# Antibody Fv variants against a MoaD/ThiS family protein

The target is a MoaD/ThiS family protein from Flexistipes.

Target sequence: MIKVKIYGILRGYTGAAGLDLKNGITAAEIKSRLFGDKLDHSYIKVLLNGEHVDDKTVLADTSVSLFYIGGGGYPGG

Starting design: VH: QVQLKESGPGLVAPSQSLSITCTVSGLSLTNNAVNWVRQPPGKGLEWLGMISDSGRLYYNSTLKSRLSISKDNSKSQIFLKMNSLQTIDDARYYCVRVEFNSILSYYWGQGTLVTVSA VL: QAVVTQESALTTSPGETVTLTCRSSTGAGAGGYQANWVQEKPDHLFTGLIGASDVRVPGVPARFSGSLIGDKAALTITGAQTEDEAIYFCALEYGGHTVFGGGTKLTVL

Every structure and binding outcome here is a prediction from a modelled interface, not a measurement.

## CDR-H2, CDR-H3 and the light-chain loops

The first variant combines H:Y58R, L:G31A, L:A52P and L:Y94R (H: and L: mark the binder's heavy and light chains, each numbered sequentially; target residues have no prefix). The starting design has no reliable placement on the target, so the original residues' contacts are unknown. Computed binding goes down. The variant cannot be placed reliably either, leaving the decline unexplained.

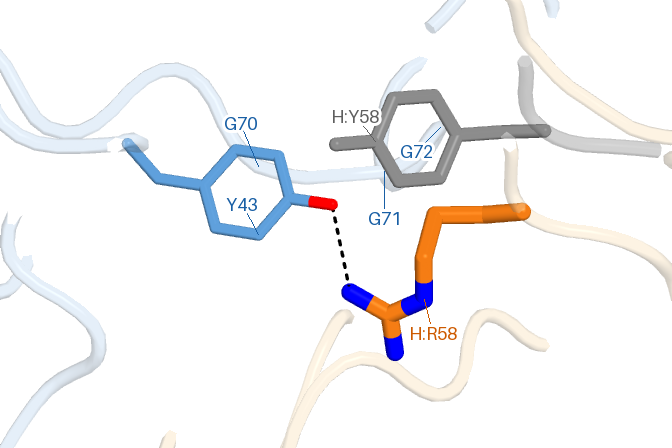
H:Y58R near target Tyr43 and Gly70 to Gly72, with the old side chain gray, the new one orange and target residues blue. The close-ups each come from a single predicted structure, whose polar contacts are dashed; the text follows the consensus of the predictions, so the two can differ.

H:S54L in CDR-H2 and L:G96R in CDR-L3 enlarge two small residues of the starting design, again with unknown partners. Predicted binding is about the same, and the binding geometry remains uncertain.

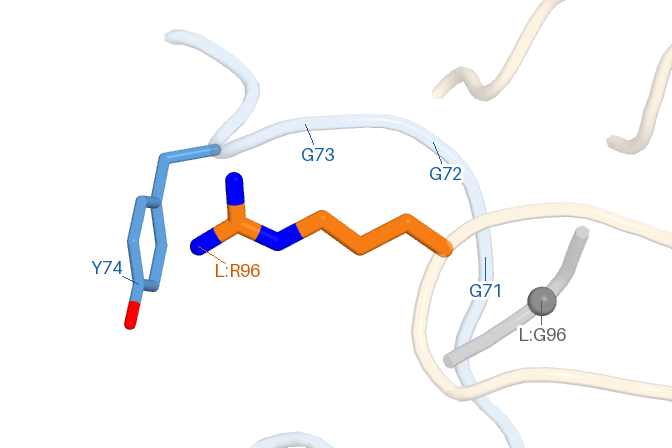
L:G96R near target Gly71 to Tyr74, with the old binder laid onto the new pose.

H:I103S removes a hydrophobic side chain from CDR-H3, while L:G95K adds a positive charge to CDR-L3. This variant scores below the starting design, with no dependable structure to show why.

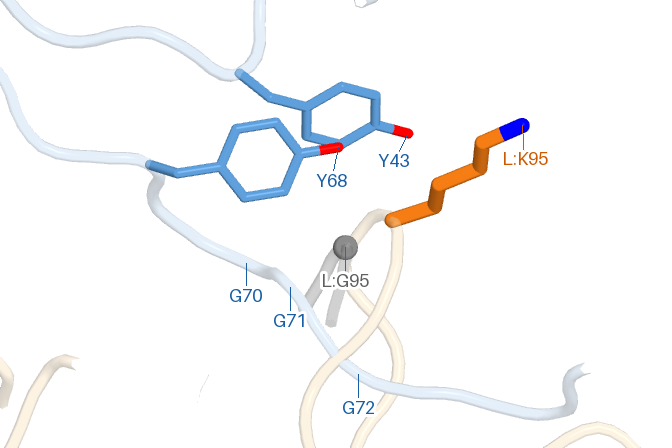
L:G95K near target Tyr43, Tyr68 and Gly70 to Gly72.

H:Y58N and H:E99D shorten one side chain each in CDR-H2 and CDR-H3 of the starting design. The pair is predicted to stabilize the complex and becomes the running best. The binder now has a credible placement, in which H:Asn58 hydrogen-bonds to Tyr43 and H:Asp99 makes no persistent contact. A compact amide may suit Tyr43 better than tyrosine or arginine does, although an indirect contribution from H:Asp99 is also possible.

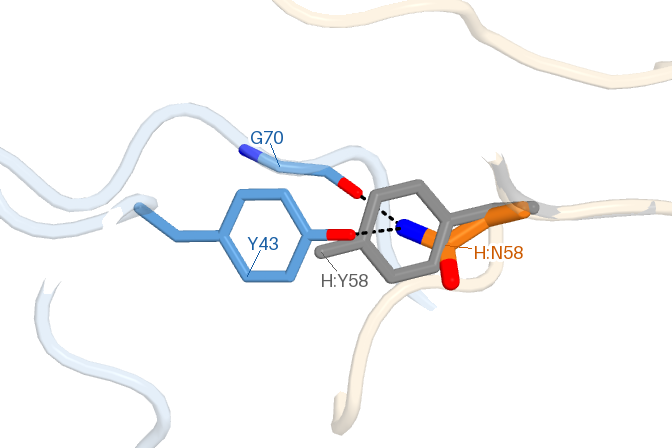
H:Y58N near target Tyr43 and Gly70, with the old binder superimposed on the new pose.

## CDR-L3 and the charged residues of CDR-H2

L:L92R replaces a leucine with no lasting target contact, and L:G95L replaces a glycine that grazes Tyr68 and Gly73. Together they are expected to hurt binding. L:Leu95 rests against Ile9 and Tyr68, but L:Arg92 finds no partner. Packing of H:Met50 on Tyr43 and H:Phe100 on His52 is lost, as is the hydrogen bond from L:Gln34 to the Tyr68 backbone. These losses may outweigh the gain, and either substitution could cause them.

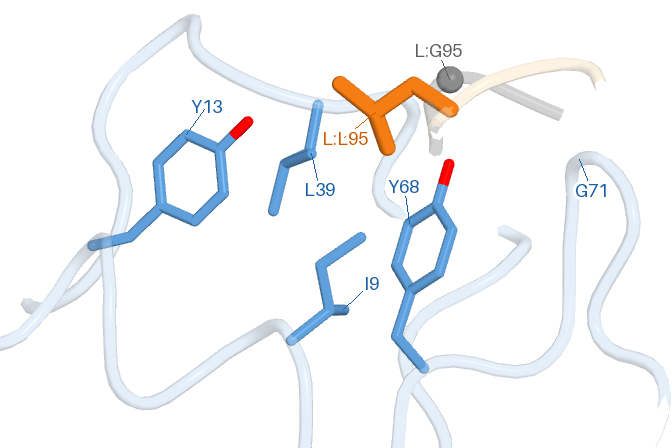
L:G95L beside target Ile9, Tyr13, Leu39 and Tyr68.

H:D53Y replaces an aspartate that forms a salt bridge with Lys45, and H:L104H replaces a leucine lying against Phe67 and Ile69. Computed binding drops sharply, and the binder can no longer be placed with confidence. Removing a charge pair while making a hydrophobic contact more polar plausibly undermines both sites.

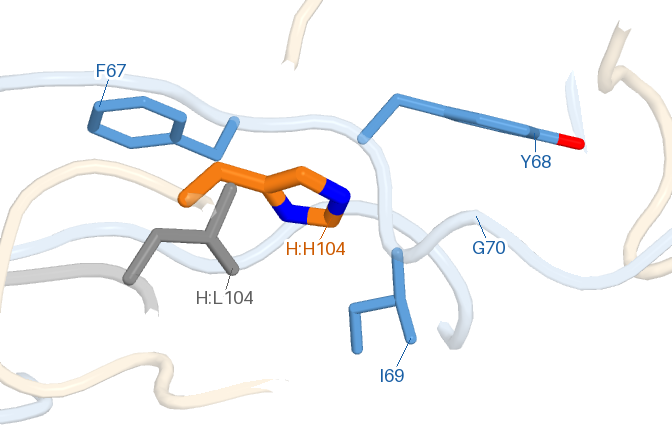
H:L104H near target Phe67 to Gly70.

The next variant pairs H:R56K with L:G96R. H:Arg56 forms a salt bridge with Asp40, hydrogen-bonds to Ser42 and leans on Tyr43, while L:Gly96 shares a backbone hydrogen bond with Gly71. The variant scores above the running best and replaces it. H:Lys56 keeps the Asp40 and Tyr43 contacts, and L:Arg96 bonds backbone to backbone with Gly73 and lies against Tyr74. L:Gly95 also gains a backbone bond to Gly73, and H:Ile103 meets Phe67. A better fit along the target's glycine-rich tail may be responsible, but neither substitution is tested alone.

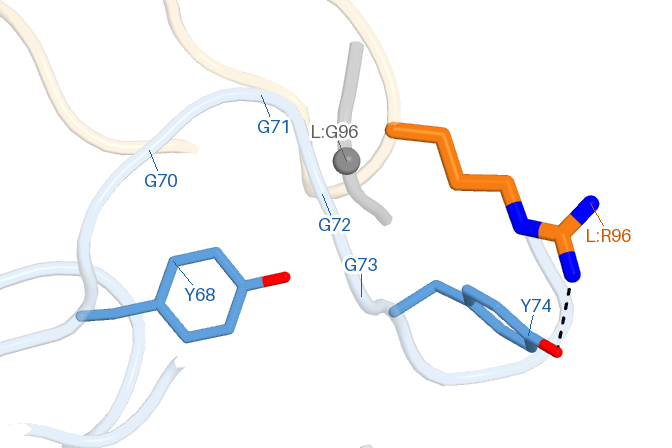
L:G96R beside target Tyr68 and Gly70 to Tyr74.

H:I103S removes the isoleucine touching Phe67, and L:R96G removes the arginine that engages Gly73 and Tyr74. Computed binding is essentially unchanged, so the running best keeps both residues. H:Ser103 loses contact, L:Gly96 only skims the target, and the L:Gly95 bond to Gly73 disappears. New contacts may compensate: H:Ser102 forms a backbone bond with Gly50, and L:Tyr94 settles against Tyr74. Neither replaced side chain appears essential.

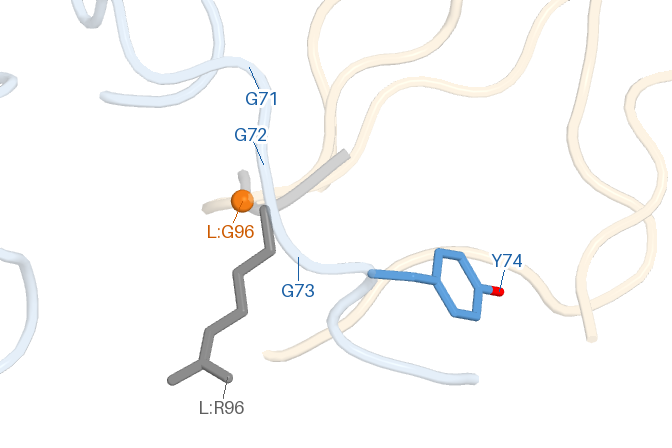
L:R96G near target Gly71 to Tyr74.

H:D53Y again replaces the partner of Lys45, this time alongside L:Y33Q, at a tyrosine in marginal contact with Ile9. The result is expected to be a much weaker binder. H:Tyr53 only brushes Ser42, Ile44 and His52, and L:Gln33 stays marginal. The binder shifts, gaining a hydrogen bond from L:Thr98 to the Gly71 backbone but losing those from H:Asn31 and H:Asn101 to His52, along with the H:Val98 contact with Ile69. Both variants containing H:D53Y fall steeply, which points to the lost salt bridge or the added bulk as the likely cause.

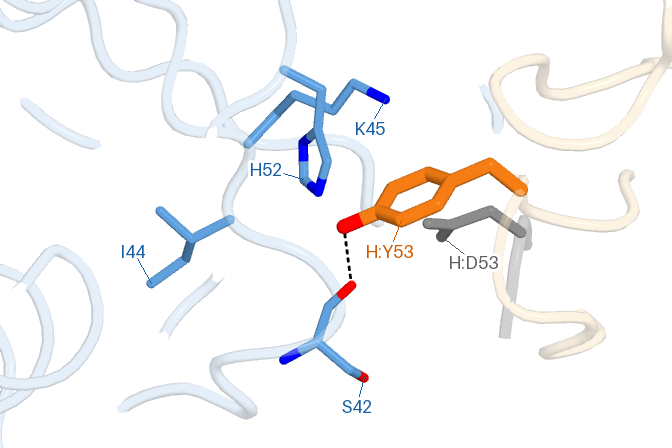
H:D53Y among target Ser42, Ile44, Lys45 and His52.

## The light-chain loops and the base of CDR-H3

L:G31D changes a glycine with no regular target partner, and L:G95I changes the one whose backbone bonds to Gly73. Computed binding goes up, and both are carried forward. L:Asp31 remains uninvolved, whereas L:Ile95 nestles among Ile9, Tyr13, Leu39 and Tyr68, with backbone hydrogen bonds to Tyr68 and Gly71. L:Glu93 also gains packing against Gly71. Filling this hydrophobic patch is the likeliest benefit. Lysine would suit it poorly, and leucine reaches only part of it, although each comes with a different second substitution.

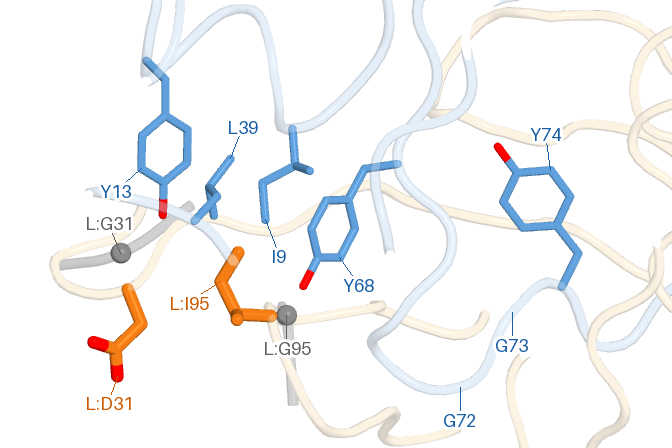
L:G95I and L:G31D with target Ile9, Tyr13, Leu39 and Tyr68.

H:V98I, L:G32R, L:A35V and L:E93G are made together. Beforehand, H:Val98 contacts Ile69, L:Gly32 grazes Ile9, L:Ala35 has no stable partner, and L:Glu93 hydrogen-bonds to the Gly70 and Gly71 backbone while lying against Gly71 and Gly73. The combination is expected to help binding and becomes the running best. L:Arg32 stretches across Ile9, Gly12 and Tyr13 and bonds to the Gly12 backbone, while H:Ile98 meets Pro75. L:Gly93 keeps only faint contacts, and L:Val35 has no steady ones. H:Asn58 loses a bond to the Gly70 backbone, and H:Leu104 leaves Ile69. The arginine and isoleucine contacts may more than repay these losses, but their shares cannot be separated.

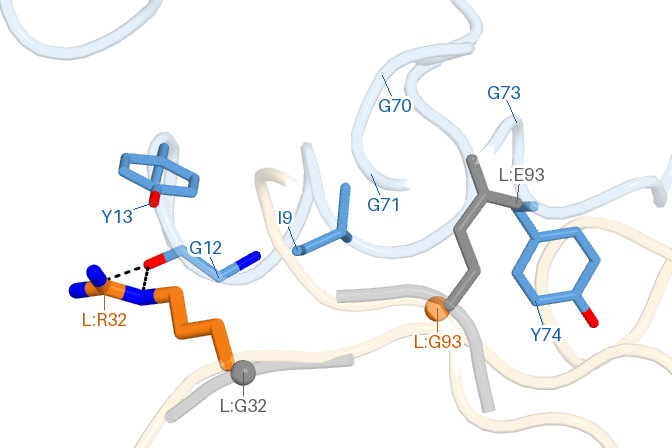
L:E93G and L:G32R with target Ile9, Gly12, Tyr13, Gly70 and Gly71.

H:I98P replaces the isoleucine resting on Pro75, and L:S53G removes a serine that just reaches Gly8. The pair is predicted to destabilize the complex severely. H:Pro98 only skims Tyr74 and L:Gly53 loses contact, although L:Ala52 gains a backbone bond with Gly8. Proline is the likelier cause, since it gives up the Pro75 packing and may distort the base of CDR-H3.

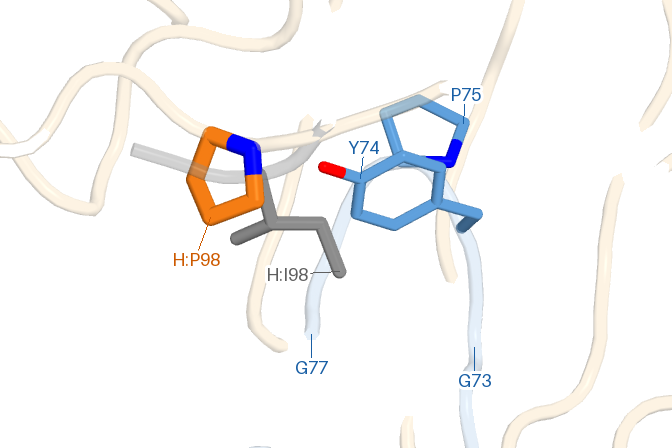
H:I98P near target Gly73, Tyr74, Pro75 and Gly77.

## Polar positions in CDR-H2 and the CDR3 loops

H:K56I replaces the lysine that engages Asp40, Ser42 and Tyr43, and H:N101R replaces an asparagine that touches Glu51 and bonds to the His52 backbone. This variant scores below the running best. H:Ile56 retains only Tyr43, and H:Arg101 makes glancing contact with Gly50 and Glu51. L:Arg96 gains a hydrogen bond to Tyr43, but H:Ser52 and H:Phe100 lose their packing on Tyr43 and His52, respectively. The decline probably reflects the lost polar contacts, including the Asp40 salt bridge that lysine and arginine both supply.

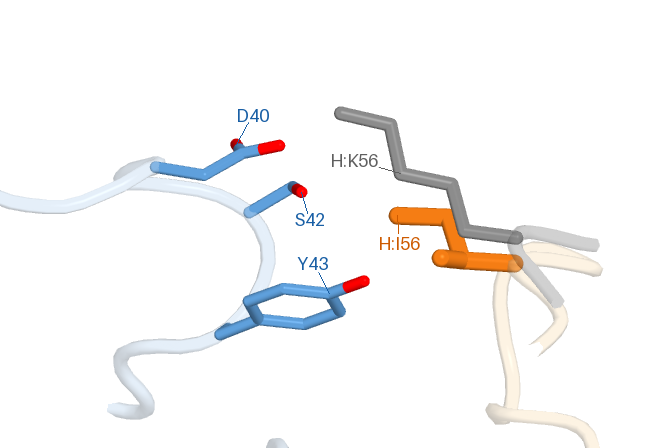
H:K56I beside target Asp40, Ser42 and Tyr43.

L:V35S alters a valine with no sustained target contact, and L:T98A alters a threonine hydrogen-bonded to the Gly71 backbone. Predicted binding holds level, and neither is kept. L:Ser35 gains no partner, and L:Ala98 only brushes Gly71 and Gly72. The contacts do not explain why losing these hydrogen bonds costs so little.

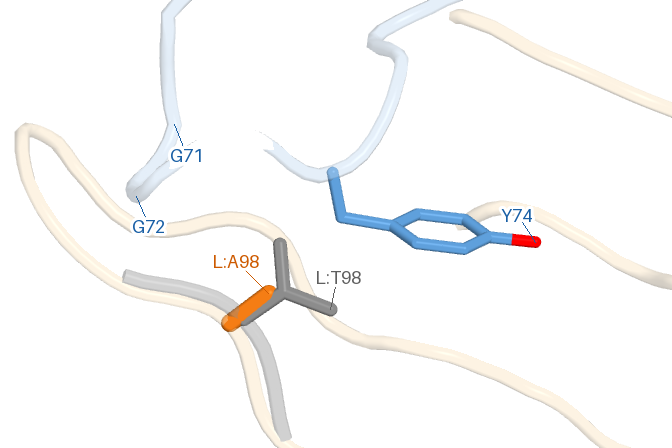
L:T98A near target Gly71, Gly72 and Tyr74.

H:S54G removes a serine in light contact with Ser42, and L:V35A returns the unengaged valine to alanine. The variant scores about the same as the running best, which stays. Neither new residue holds a target contact. H:Asn58 regains its bond to Gly70, while H:Lys56 loses packing against Asp40. Both substituted positions appear tolerant of the residues tried.

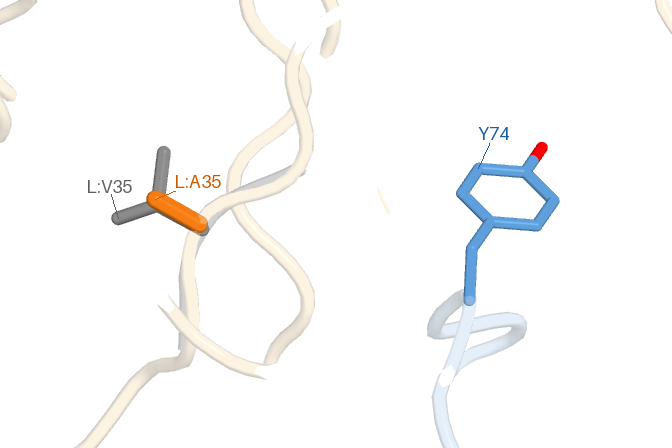
L:V35A with target Tyr74.

## The whole interface

The overall best carries H:R56K, H:Y58N, H:V98I, H:E99D, L:G31D, L:G32R, L:A35V, L:E93G, L:G95I and L:G96R. It is expected to be a far stronger binder than the starting design, and its interface is modelled with confidence.

Final design: VH: QVQLKESGPGLVAPSQSLSITCTVSGLSLTNNAVNWVRQPPGKGLEWLGMISDSGKLNYNSTLKSRLSISKDNSKSQIFLKMNSLQTIDDARYYCVRIDFNSILSYYWGQGTLVTVSA VL: QAVVTQESALTTSPGETVTLTCRSSTGAGADRYQVNWVQEKPDHLFTGLIGASDVRVPGVPARFSGSLIGDKAALTITGAQTEDEAIYFCALGYIRHTVFGGGTKLTVL

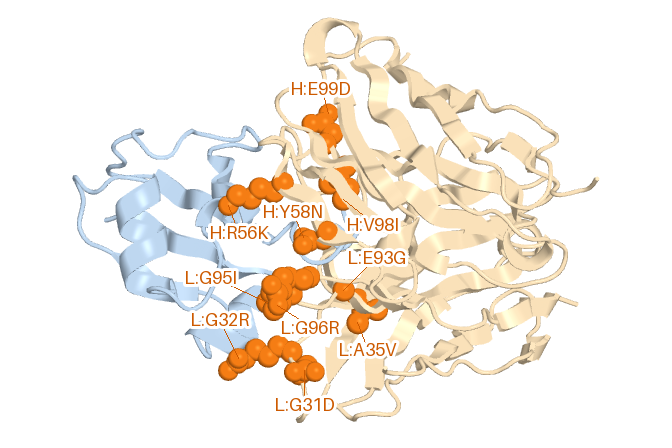
The final complex, with the target pale blue, the binder pale orange and side chains that differ from the start as orange spheres.

On the heavy chain, the predictions favor complementary charges in CDR-H2: H:Asp53 opposite Lys45, and a basic residue such as H:Lys56 opposite Asp40. Small amides supply hydrogen bonds, from H:Asn58 to Tyr43 and from H:Asn31 and H:Asn101 to His52. Hydrophobic side chains are favored in CDR-H3, with H:Ile98 on Pro75, H:Phe100 against Lys45, His52 and Ile69, and H:Leu104 on Phe67.

On the light chain, they favor a branched hydrophobic residue, L:Ile95, in the patch formed by Ile9, Tyr13, Leu39 and Tyr68, and a long hydrogen-bond donor, L:Arg32, beside Gly12. L:Gln34 bonds to the backbone of Ile9 and Tyr68, L:Asp54 pairs with Arg11, and the CDR-L3 backbone holds Gly71.

Because substitutions are always combined, individual preferences remain inferences. The predictions argue most clearly against H:D53Y, and also discourage H:I98P, H:L104H and giving up the polar contacts of H:Lys56 and H:Asn101 together.